Researcher: The target is energy transducer TonB from Caulobacteraceae, and the binder is an antibody Fv. HC is the heavy chain (VH), LC is the light chain (VL), and each is numbered sequentially.
Target sequence: MKKPGAGELARYYPESAMRRGVPGGATLNCIVAANGSVGGCVVVAESPAGEGFGPAALKLARYFRLNPQLENGQTVDGASVRIPIRFSLGE
Starting binder: VH: EVKLVESGGGLGQPGGSLRLSCATSGFTLRRSNMNWARQPPGKALEWLGFIASASFGSTTEYSASVKGRFTISRDNSQGILYLQMNTLRAEDSATYYCAREYLKTIDYWGQGTSVTVSS VL: DVLMTQTPLSLPVSLGDQASISCRFSQSFLFEDDDNFFEWYLQKSGQSPKLLIYKGSNRASGVPDRFSGSGSGTDFTLKISRVEAEDLGVYYCFQSFEFPFTFGGGTKLEIK

Structure prediction before any mutation:
């Protein structure tokens, strides 16, 4: 439903990686609440390591609004989701 | 010393166009995120849009009130930020400001340029 | 979109009074306590806005210590411990946490 746009990605790009022109990303594992928000996120992958993309992706989690899953007509609270987040330059 | 100077305001016609300029100095425009805002006479400030540094392909974001009608661009070699205002409406009458973002904070504003759209 | 409510809209004071201005958000769970992209600006009559407080509580360069910002989550407050004539004007809160960025409606600080 809603995800960070190019402007948010630009604002949260790790400064050292941006200065050196290094693209990258991270994958989060998050819990989706019944209202569509995400929380309890952990970094499950980061590439390249040590450039700050994991911490940056964690800050971006606040900008997600996912549709809650429905099972038997009820919203699912606490569902686990993987969210890949990519940071690129020069677009 | 950061300096921002808007120009190009004046009288516009409904449905017409104006282009505002923001001359920048004291920082590297190409590497900066920039914003436009406006203030109708006697009313509150309104954020209009954002343009990212050239490192992010100068991607833009707009408020709903101007999206599709206004375009932010810049000339990094001359250090000039632009606001192209198309399909002008009476409610676009305002003082227009450019503003710099530094460390995710809008820290400097220009002096503003006045736009009046006659109905 | 983030909805912000700034109160009061008008704040008449006598010089030397303490003044307090409030800004509240419609949503709280998206904002990190340690990454407040929230500012206070002062706009004096006939002038452009000037940054007073950034990231919720940090005074901008040259801003006197009688100005203080506080708050987190959904509620932010600007306080002026002793109002001086140079403090008169319109105060705006501003969030740059989520596009579209938004200003509060403004608070006019004026002599009663």
């Amino acid at each position: 439903m809603k995800k960070p746009g190019a402007g948010e990605l630009a604002r949260y790009y790790p400064e050292s990686a941006m200065r050196r022109g290094v693209p990258g990303g991270a994958t989060l594992n998050c819990i989706v609440a019944a209202n569509g928000s995400v929380g309890g996120c952990v970094v499950v992958a980061e590439s390249p390591a040590g450039e700050g993309f994991g911490p940056a992706a964690l800050k971006l989690a606040r900008y997600f609004r996912l549709n809650p899953q429905l099972e038997n007509g009820q919203t699912v609270d606490g569902a686990s989701v993987r969210i890949p987040i990519r940071f690129s330059l020069g677009e | 010393e950061v300096k921002l100077v808007e120009s190009g305001g004046g009288l516009g016609q409904p449905g017409g166009s104006l282009r505002l300029s923001c001359a920048t100095s004291g920082f590297t425009l190409r590497r900066s995120n920039m914003n436009w805002a406006r203030q109708p006479p006697g009313k509150a400030l309104e954020w209009l849009g954002f343009i990212a540094s050239a490192s992010f392909g100068s991607t833009t974001e707009y408020s709903a009130s101007v999206k599709g009608r206004f375009t932010i661009s810049r000339d990094n070699s001359q250090g000039i930020l632009y606001l192209q205002m198309n399909t002008l409406r009476a409610e676009d009458s305002a003082t227009y400001y450019c503003a710099r973002e530094y460390l995710k904070t809008i820290d400097y504003w220009g002096q503003g340029t006045s736009v009046t759209v006659s109905s | 979109d983030v909805l912000m409510t700034q109160t009061p809209l008008s704040l008449p004071v006598s010089l030397g009074d303490q003044a307090s201005i409030s800004c509240r958000f419609s949503q709280s769970f998206l904002f990190e306590d340690d990454d407040n992209f929230f500012e206070w600006y002062l706009q004096k009559s006939g002038q452009s806005p000037k940054l007073l407080i950034y990231k919720g509580s940090n005074r901008a360069s040259g801003v006197p210590d009688r100005f203080s910002g506080s708050g987190s989550g959904t509620d932010f407050t600007l306080k002026i411990s002793r109002v001086e004539a140079e403090d008169l004007g319109v105060y705006y809160c501003f969030q740059s946490f989520e596009f579209p960025f938004t200003f509060g409606g403004g608070t006019k600080l004026e002599i009663k």
Everything said here about structure or binding is a computed prediction; none of it was measured in an assay. The first mutation is HC Leu103Phe, in CDR-H3. Should it be considered a gain-of-binding variant?

Modeller: HC Leu103 makes only a loose, marginal contact with target Glu15. And no, the variant is predicted to lose binding. Its modelled pose is too uncertain to say what HC Phe103 touches. One possible reason is that a bulkier ring fits poorly here. The starting design stays the best design so far.

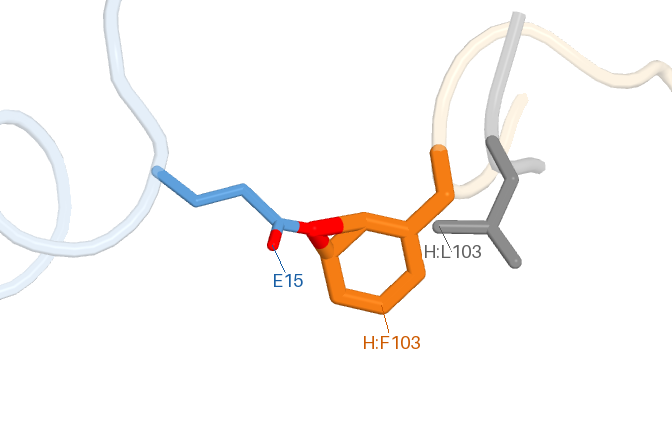
HC Leu103Phe near target Glu15, with the old side chain in gray, the new one in orange and the target in blue. The close-ups each come from a single predicted structure, whose polar contacts are dashed; the discussion ignores those that don't recur across predictions.

Researcher: Please excuse the basic question, but what does HC Glu101Gln, also in CDR-H3, do to affinity for the target?

Modeller: HC Glu101 forms a salt bridge with target Arg11. The mutation is predicted to reduce affinity. The variant has no reliable pose, but the likely reason is charge: glutamine is close to glutamate in size yet neutral, so it cannot pair ionically with an arginine. HC Glu101 stays.

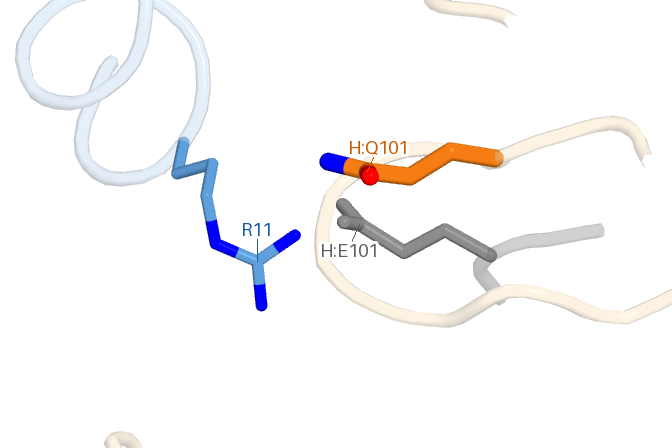
HC Glu101Gln beside target Arg11.

Researcher: Relative to the best design so far, would LC Ser96Ala, in CDR-L3, be expected to raise or lower binding?

Modeller: LC Ser96 hydrogen-bonds to target Arg11 twice over, through its backbone and through its side chain. The mutation would most likely lower binding. The new contacts can't be read with confidence, but alanine has no hydroxyl, so the side-chain hydrogen bond cannot form, and that probably contributes. The serine is kept.

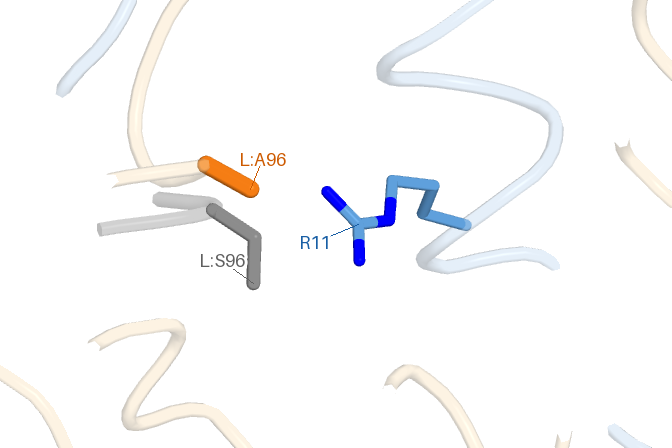
LC Ser96Ala beside target Arg11.

Researcher: Which direction does binding move with HC Lys104Tyr, in CDR-H3?

Modeller: HC Lys104 lies against target Arg11 and hydrogen-bonds to it in two ways: from its own backbone to the arginine, and from its side chain to the arginine's backbone. Predicted binding moves downward. The variant's pose is unclear, so the reason is tentative: tyrosine is a poor stand-in for a long, flexible, charged chain. The lysine stays.

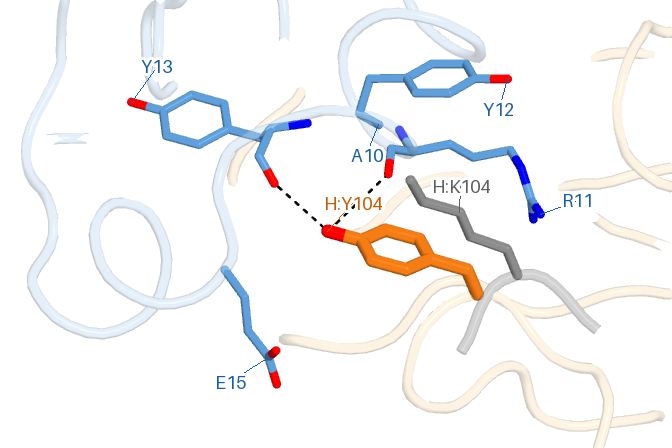
HC Lys104Tyr among target Ala10, Arg11, Tyr12, Tyr13 and Glu15.

Researcher: Should LC Phe29Leu, in CDR-L1, be considered a gain-of-binding variant?

Modeller: LC Phe29 has no steady contact with the target. The prediction is no, the variant loses binding. With no firm contact before and no dependable pose after, the contacts don't explain this result. LC Phe29 is retained.

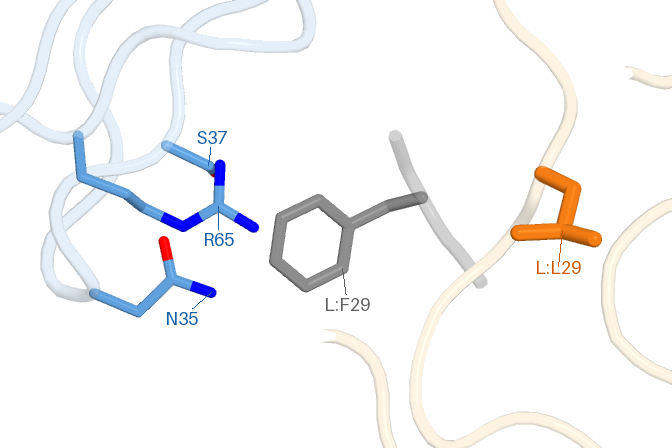
LC Phe29Leu, with the variant laid onto the earlier design's pose, near target Asn35, Ser37 and Arg65.

Researcher: This may be another basic one, but what does LC Phe101Tyr, in CDR-L3, do to affinity for the target?

Modeller: LC Phe101 rests its ring against target Arg11. The mutation adds only a hydroxyl, yet it is predicted to reduce affinity. The pose is too uncertain to show where the tyrosine goes. Perhaps the added polar group is unwelcome in this spot. The phenylalanine stays.

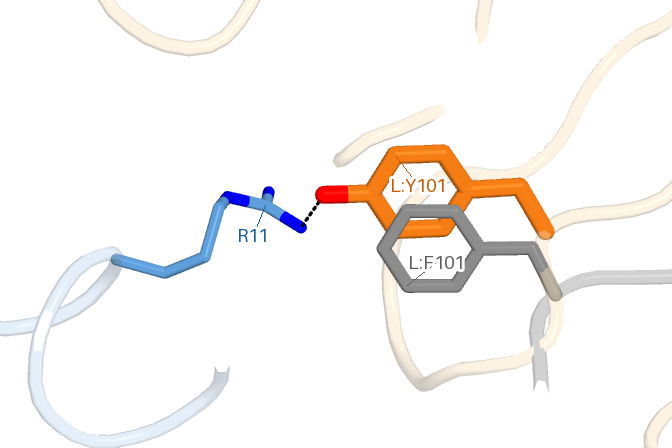
LC Phe101Tyr beside target Arg11.

Researcher: Would LC Gln27Asp, in CDR-L1, be expected to raise or lower binding relative to the best design so far?

Modeller: LC Gln27 only grazes target Arg65. The answer is neither; the mutation would likely leave binding unchanged. LC Asp27 has no steady contact with the target, so little seems to be lost or won at this position. With no predicted gain, the mutation is not carried forward.

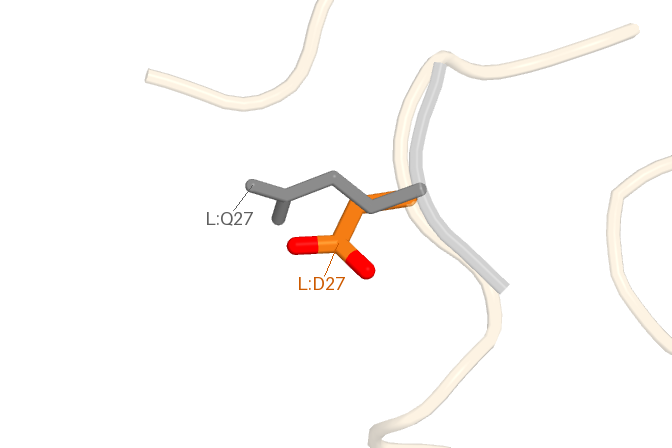
LC Gln27Asp, with the old binder laid onto the new pose and no target residue close enough to be drawn.

Researcher: Now three light-chain mutations together: LC Gln27Lys + Phe37Ile + Ser96Trp. Which direction does binding move?

Modeller: LC Gln27 still only grazes target Arg65, LC Phe37 in CDR-L1 stacks against target Tyr12, and LC Ser96 holds target Arg11 by its two hydrogen bonds. Predicted binding moves downward. No trustworthy pose shows the new contacts. Tryptophan cannot replace the serine's hydroxyl, and isoleucine has no aromatic ring to offer Tyr12, but the trial can't say which mutation does the harm. None is kept.

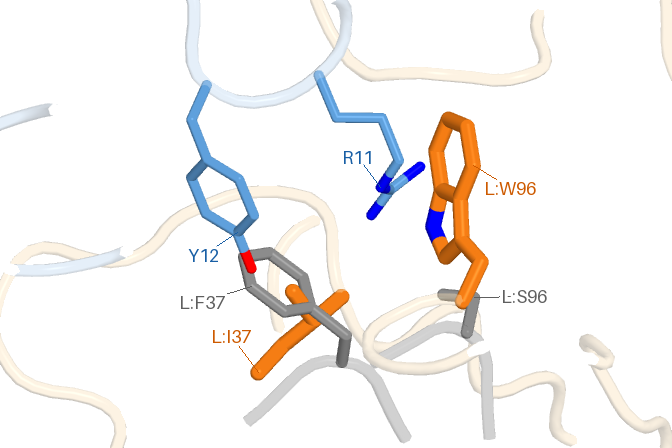
LC Phe37Ile and LC Ser96Trp near target Arg11 and Tyr12.

Researcher: Should HC Asn33His, in CDR-H1, be considered a gain-of-binding variant?

Modeller: HC Asn33 has just a fleeting contact with target Arg11. Yes, the variant is predicted to gain binding. HC His33 settles against target Ala10, and HC Lys104 now also reaches target Tyr12. The larger aromatic side chain probably covers more of the surface than asparagine does. HC Asn33His is carried forward in the new best design so far.

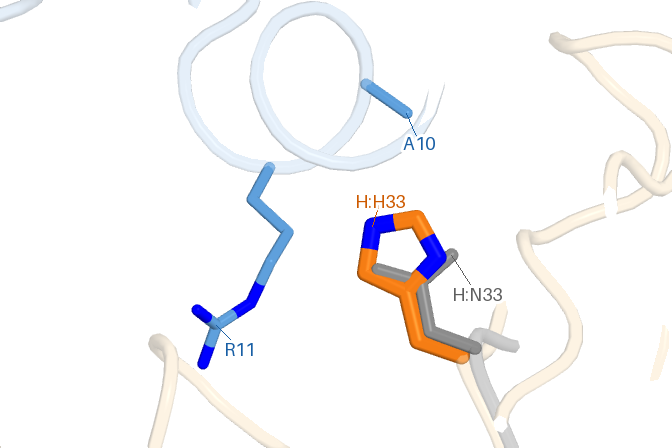
HC Asn33His near target Ala10 and Arg11.

Researcher: What does LC Phe37Glu do to affinity for the target, going from an aromatic ring to an acid?

Modeller: LC Phe37 stacks against target Tyr12. The mutation is predicted to raise affinity. LC Glu37 hydrogen-bonds to Tyr12 and forms a salt bridge with target Arg62, while HC His33 now touches target Arg11 as well. The likely reason is the negative charge, which gives Arg62 an ionic partner that phenylalanine could not. LC Phe37Glu is carried forward.

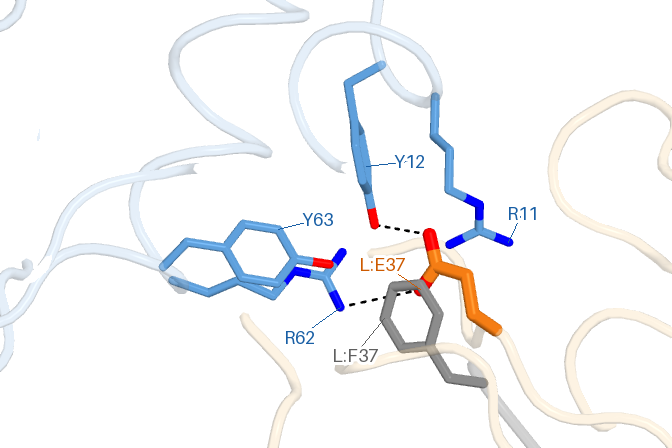
LC Phe37Glu among target Arg11, Tyr12, Arg62 and Tyr63.

Researcher: Relative to the best design so far, would HC Phe56Trp, in CDR-H2, be expected to raise or lower binding?

Modeller: HC Phe56 sits among target Ala10, Tyr13, Met18 and Leu89. The mutation would most likely lower binding. HC Trp56 keeps Ala10 and Tyr13 but loses Met18 and Leu89. The inference is that the larger ring system doesn't fit this hydrophobic site as well. The phenylalanine stays.

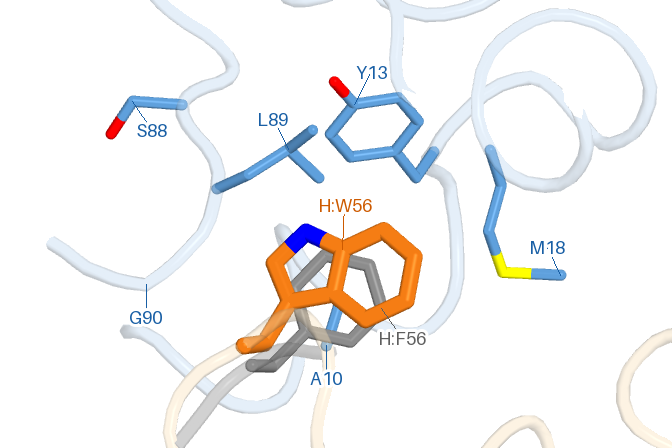
HC Phe56Trp among target Ala10, Tyr13, Met18, Ser88, Leu89 and Gly90.

Researcher: Which direction does binding move with LC Phe97Trp, in CDR-L3?

Modeller: LC Phe97 hydrogen-bonds to target Tyr63 through its backbone. Predicted binding goes nowhere; it stays flat. LC Trp97 keeps that backbone bond and adds packing against target Arg62. Elsewhere, HC Arg30 loses a salt bridge with target Glu91, and HC His33 loses its contact with Arg11. Those losses may offset the gain. The mutation is not carried forward.

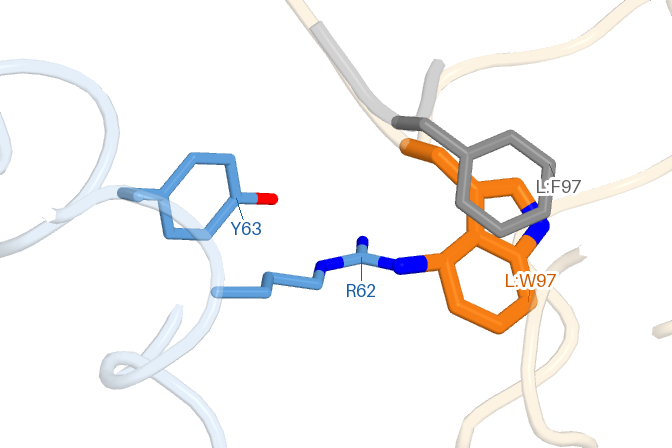
LC Phe97Trp near target Arg62 and Tyr63.

Researcher: Should HC Arg31Tyr, in CDR-H1, be considered a gain-of-binding variant?

Modeller: HC Arg31 has no steady contact with the target. Yes, the variant is predicted to gain binding. HC Tyr31 lies against target Arg19, HC Ser55 now meets target Met18, and LC Phe29 meets target Arg62. The HC Arg30 salt bridge with Glu91 and the HC His33 contact with Arg11 disappear, yet the prediction still improves. A plausible reason is that tyrosine can lie against Arg19 without the like-charge repulsion an arginine would bring. HC Arg31Tyr is carried forward.

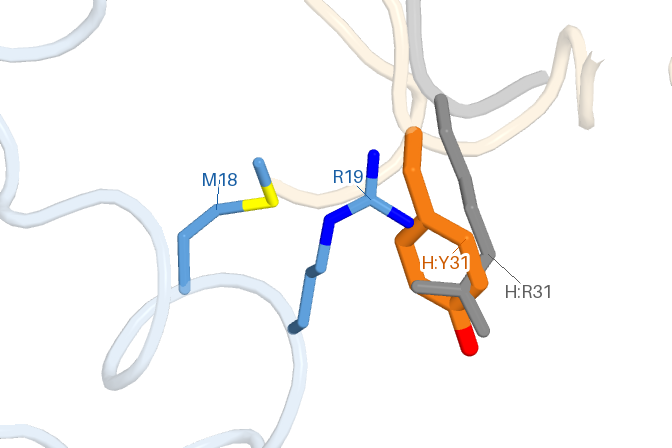
HC Arg31Tyr near target Met18 and Arg19.

Researcher: Next, HC Phe50Tyr + HC Tyr102Phe + LC Phe97Leu. What does that combination do to affinity for the target?

Modeller: HC Phe50 in CDR-H2 packs against target Arg11, HC Tyr102 in CDR-H3 barely meets target Glu15, and LC Phe97 touches Arg62 while its backbone bonds to Tyr63. The combination is predicted to reduce affinity sharply. HC Tyr50 and LC Leu97 keep their predecessors' contacts, and HC Phe102 has no steady one. Salt bridges appear from HC Arg30 to Glu91 and from LC Glu98 to target Lys2, but HC Tyr31 loses Arg19, HC Leu103 loses Glu15, and LC Glu37 loses its hydrogen bond to Tyr12. Those losses may matter, though the trial can't assign blame to any one mutation. None is kept.

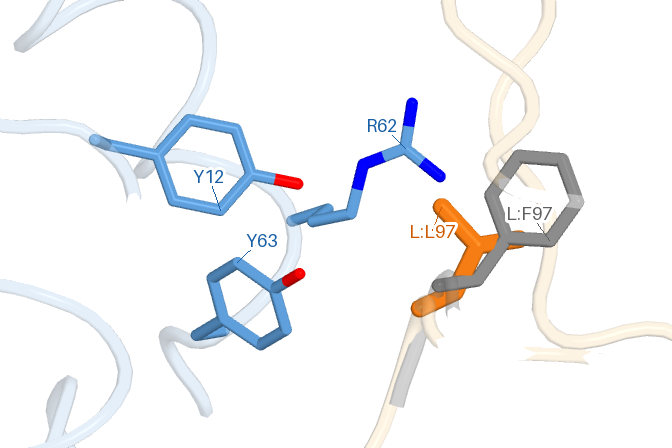
LC Phe97Leu near target Tyr12, Arg62 and Tyr63.

Researcher: And HC Ser55Ala + LC Asp35Glu + LC Glu98Phe: relative to the best design so far, would they be expected to raise or lower binding?

Modeller: HC Ser55 in CDR-H2 touches Met18 and shares a backbone-to-backbone hydrogen bond with target Gly90. LC Asp35 in CDR-L1 forms a salt bridge with target Lys59 and packs on it, and LC Glu98 in CDR-L3 has a slight contact with Arg62. Together the mutations would most likely raise binding. HC Ala55 keeps both serine contacts. LC Glu35 keeps the lysine and adds a backbone hydrogen bond to Arg62, while LC Phe98 packs against Tyr63. LC Glu32 also gains a side-chain hydrogen bond to the backbone of target Gly40, though LC Phe29 lets go of Arg62. The new aromatic contact with Tyr63 may help, but the three mutations are not separated. All three are carried forward.

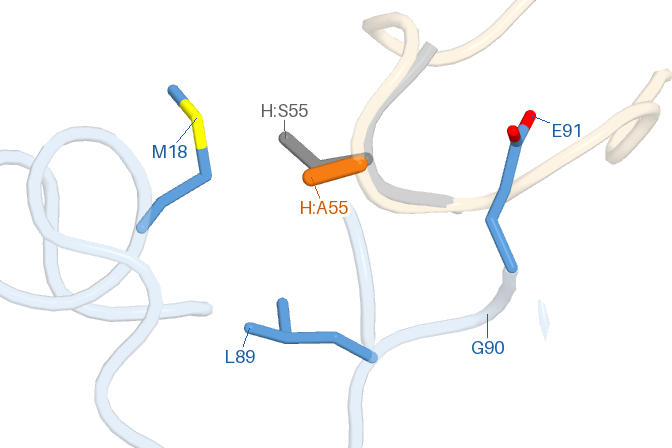
HC Ser55Ala near target Met18, Leu89, Gly90 and Glu91.

Researcher: Where does that leave the design overall?

Modeller: This last variant is the overall best, and it is predicted to bind far better than the starting design. It carries HC Arg31Tyr, HC Asn33His, HC Ser55Ala, LC Asp35Glu, LC Phe37Glu and LC Glu98Phe.
Final binder: VH: EVKLVESGGGLGQPGGSLRLSCATSGFTLRYSHMNWARQPPGKALEWLGFIASAAFGSTTEYSASVKGRFTISRDNSQGILYLQMNTLRAEDSATYYCAREYLKTIDYWGQGTSVTVSS VL: DVLMTQTPLSLPVSLGDQASISCRFSQSFLFEDDENEFEWYLQKSGQSPKLLIYKGSNRASGVPDRFSGSGSGTDFTLKISRVEAEDLGVYYCFQSFFFPFTFGGGTKLEIK

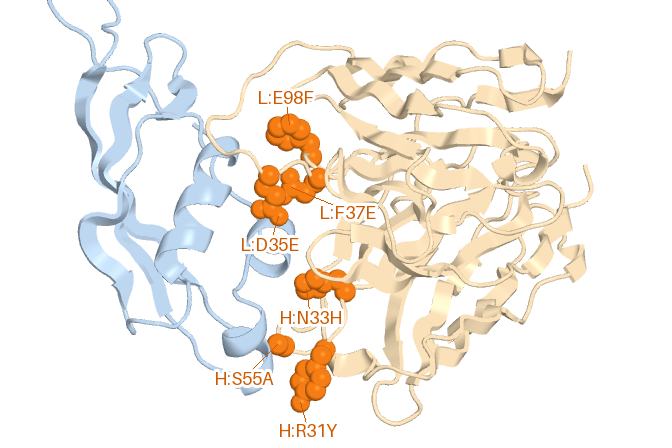
The whole final complex, with the target in pale blue, the binder in pale orange and the side chains that differ from the start as orange spheres.

Researcher: So what does this target want from a binder?

Modeller: The predictions favor acids facing its positive charges. HC Glu101 pairs with Arg11, LC Glu37 with Arg62 and LC Glu35 with Lys59. Neutralizing HC Glu101 is predicted to cost binding, and adding the acid at LC 37 to help. An acid with no partner in reach, as at LC 27, brings nothing.

Arg11 is the hub. It also favors keeping HC Lys104, the small hydroxyl of LC Ser96, and the plain ring of LC Phe101. For the hydrophobic patch of Ala10, Tyr13, Met18 and Leu89, HC Phe56 is favored over tryptophan. In CDR-H1, aromatic side chains suit positions 31 and 33, against Arg19 and Ala10.

Some lessons stay tentative. LC Phe98 against Tyr63, HC Ala55 and LC Glu35 were only tried together. LC 97 tolerates tryptophan, while leucine there appeared only within a losing trio. The things to avoid are removing charges that pair with the target, enlarging side chains that already fit, and assuming that a residue without visible contacts, such as LC Phe29, is free to change.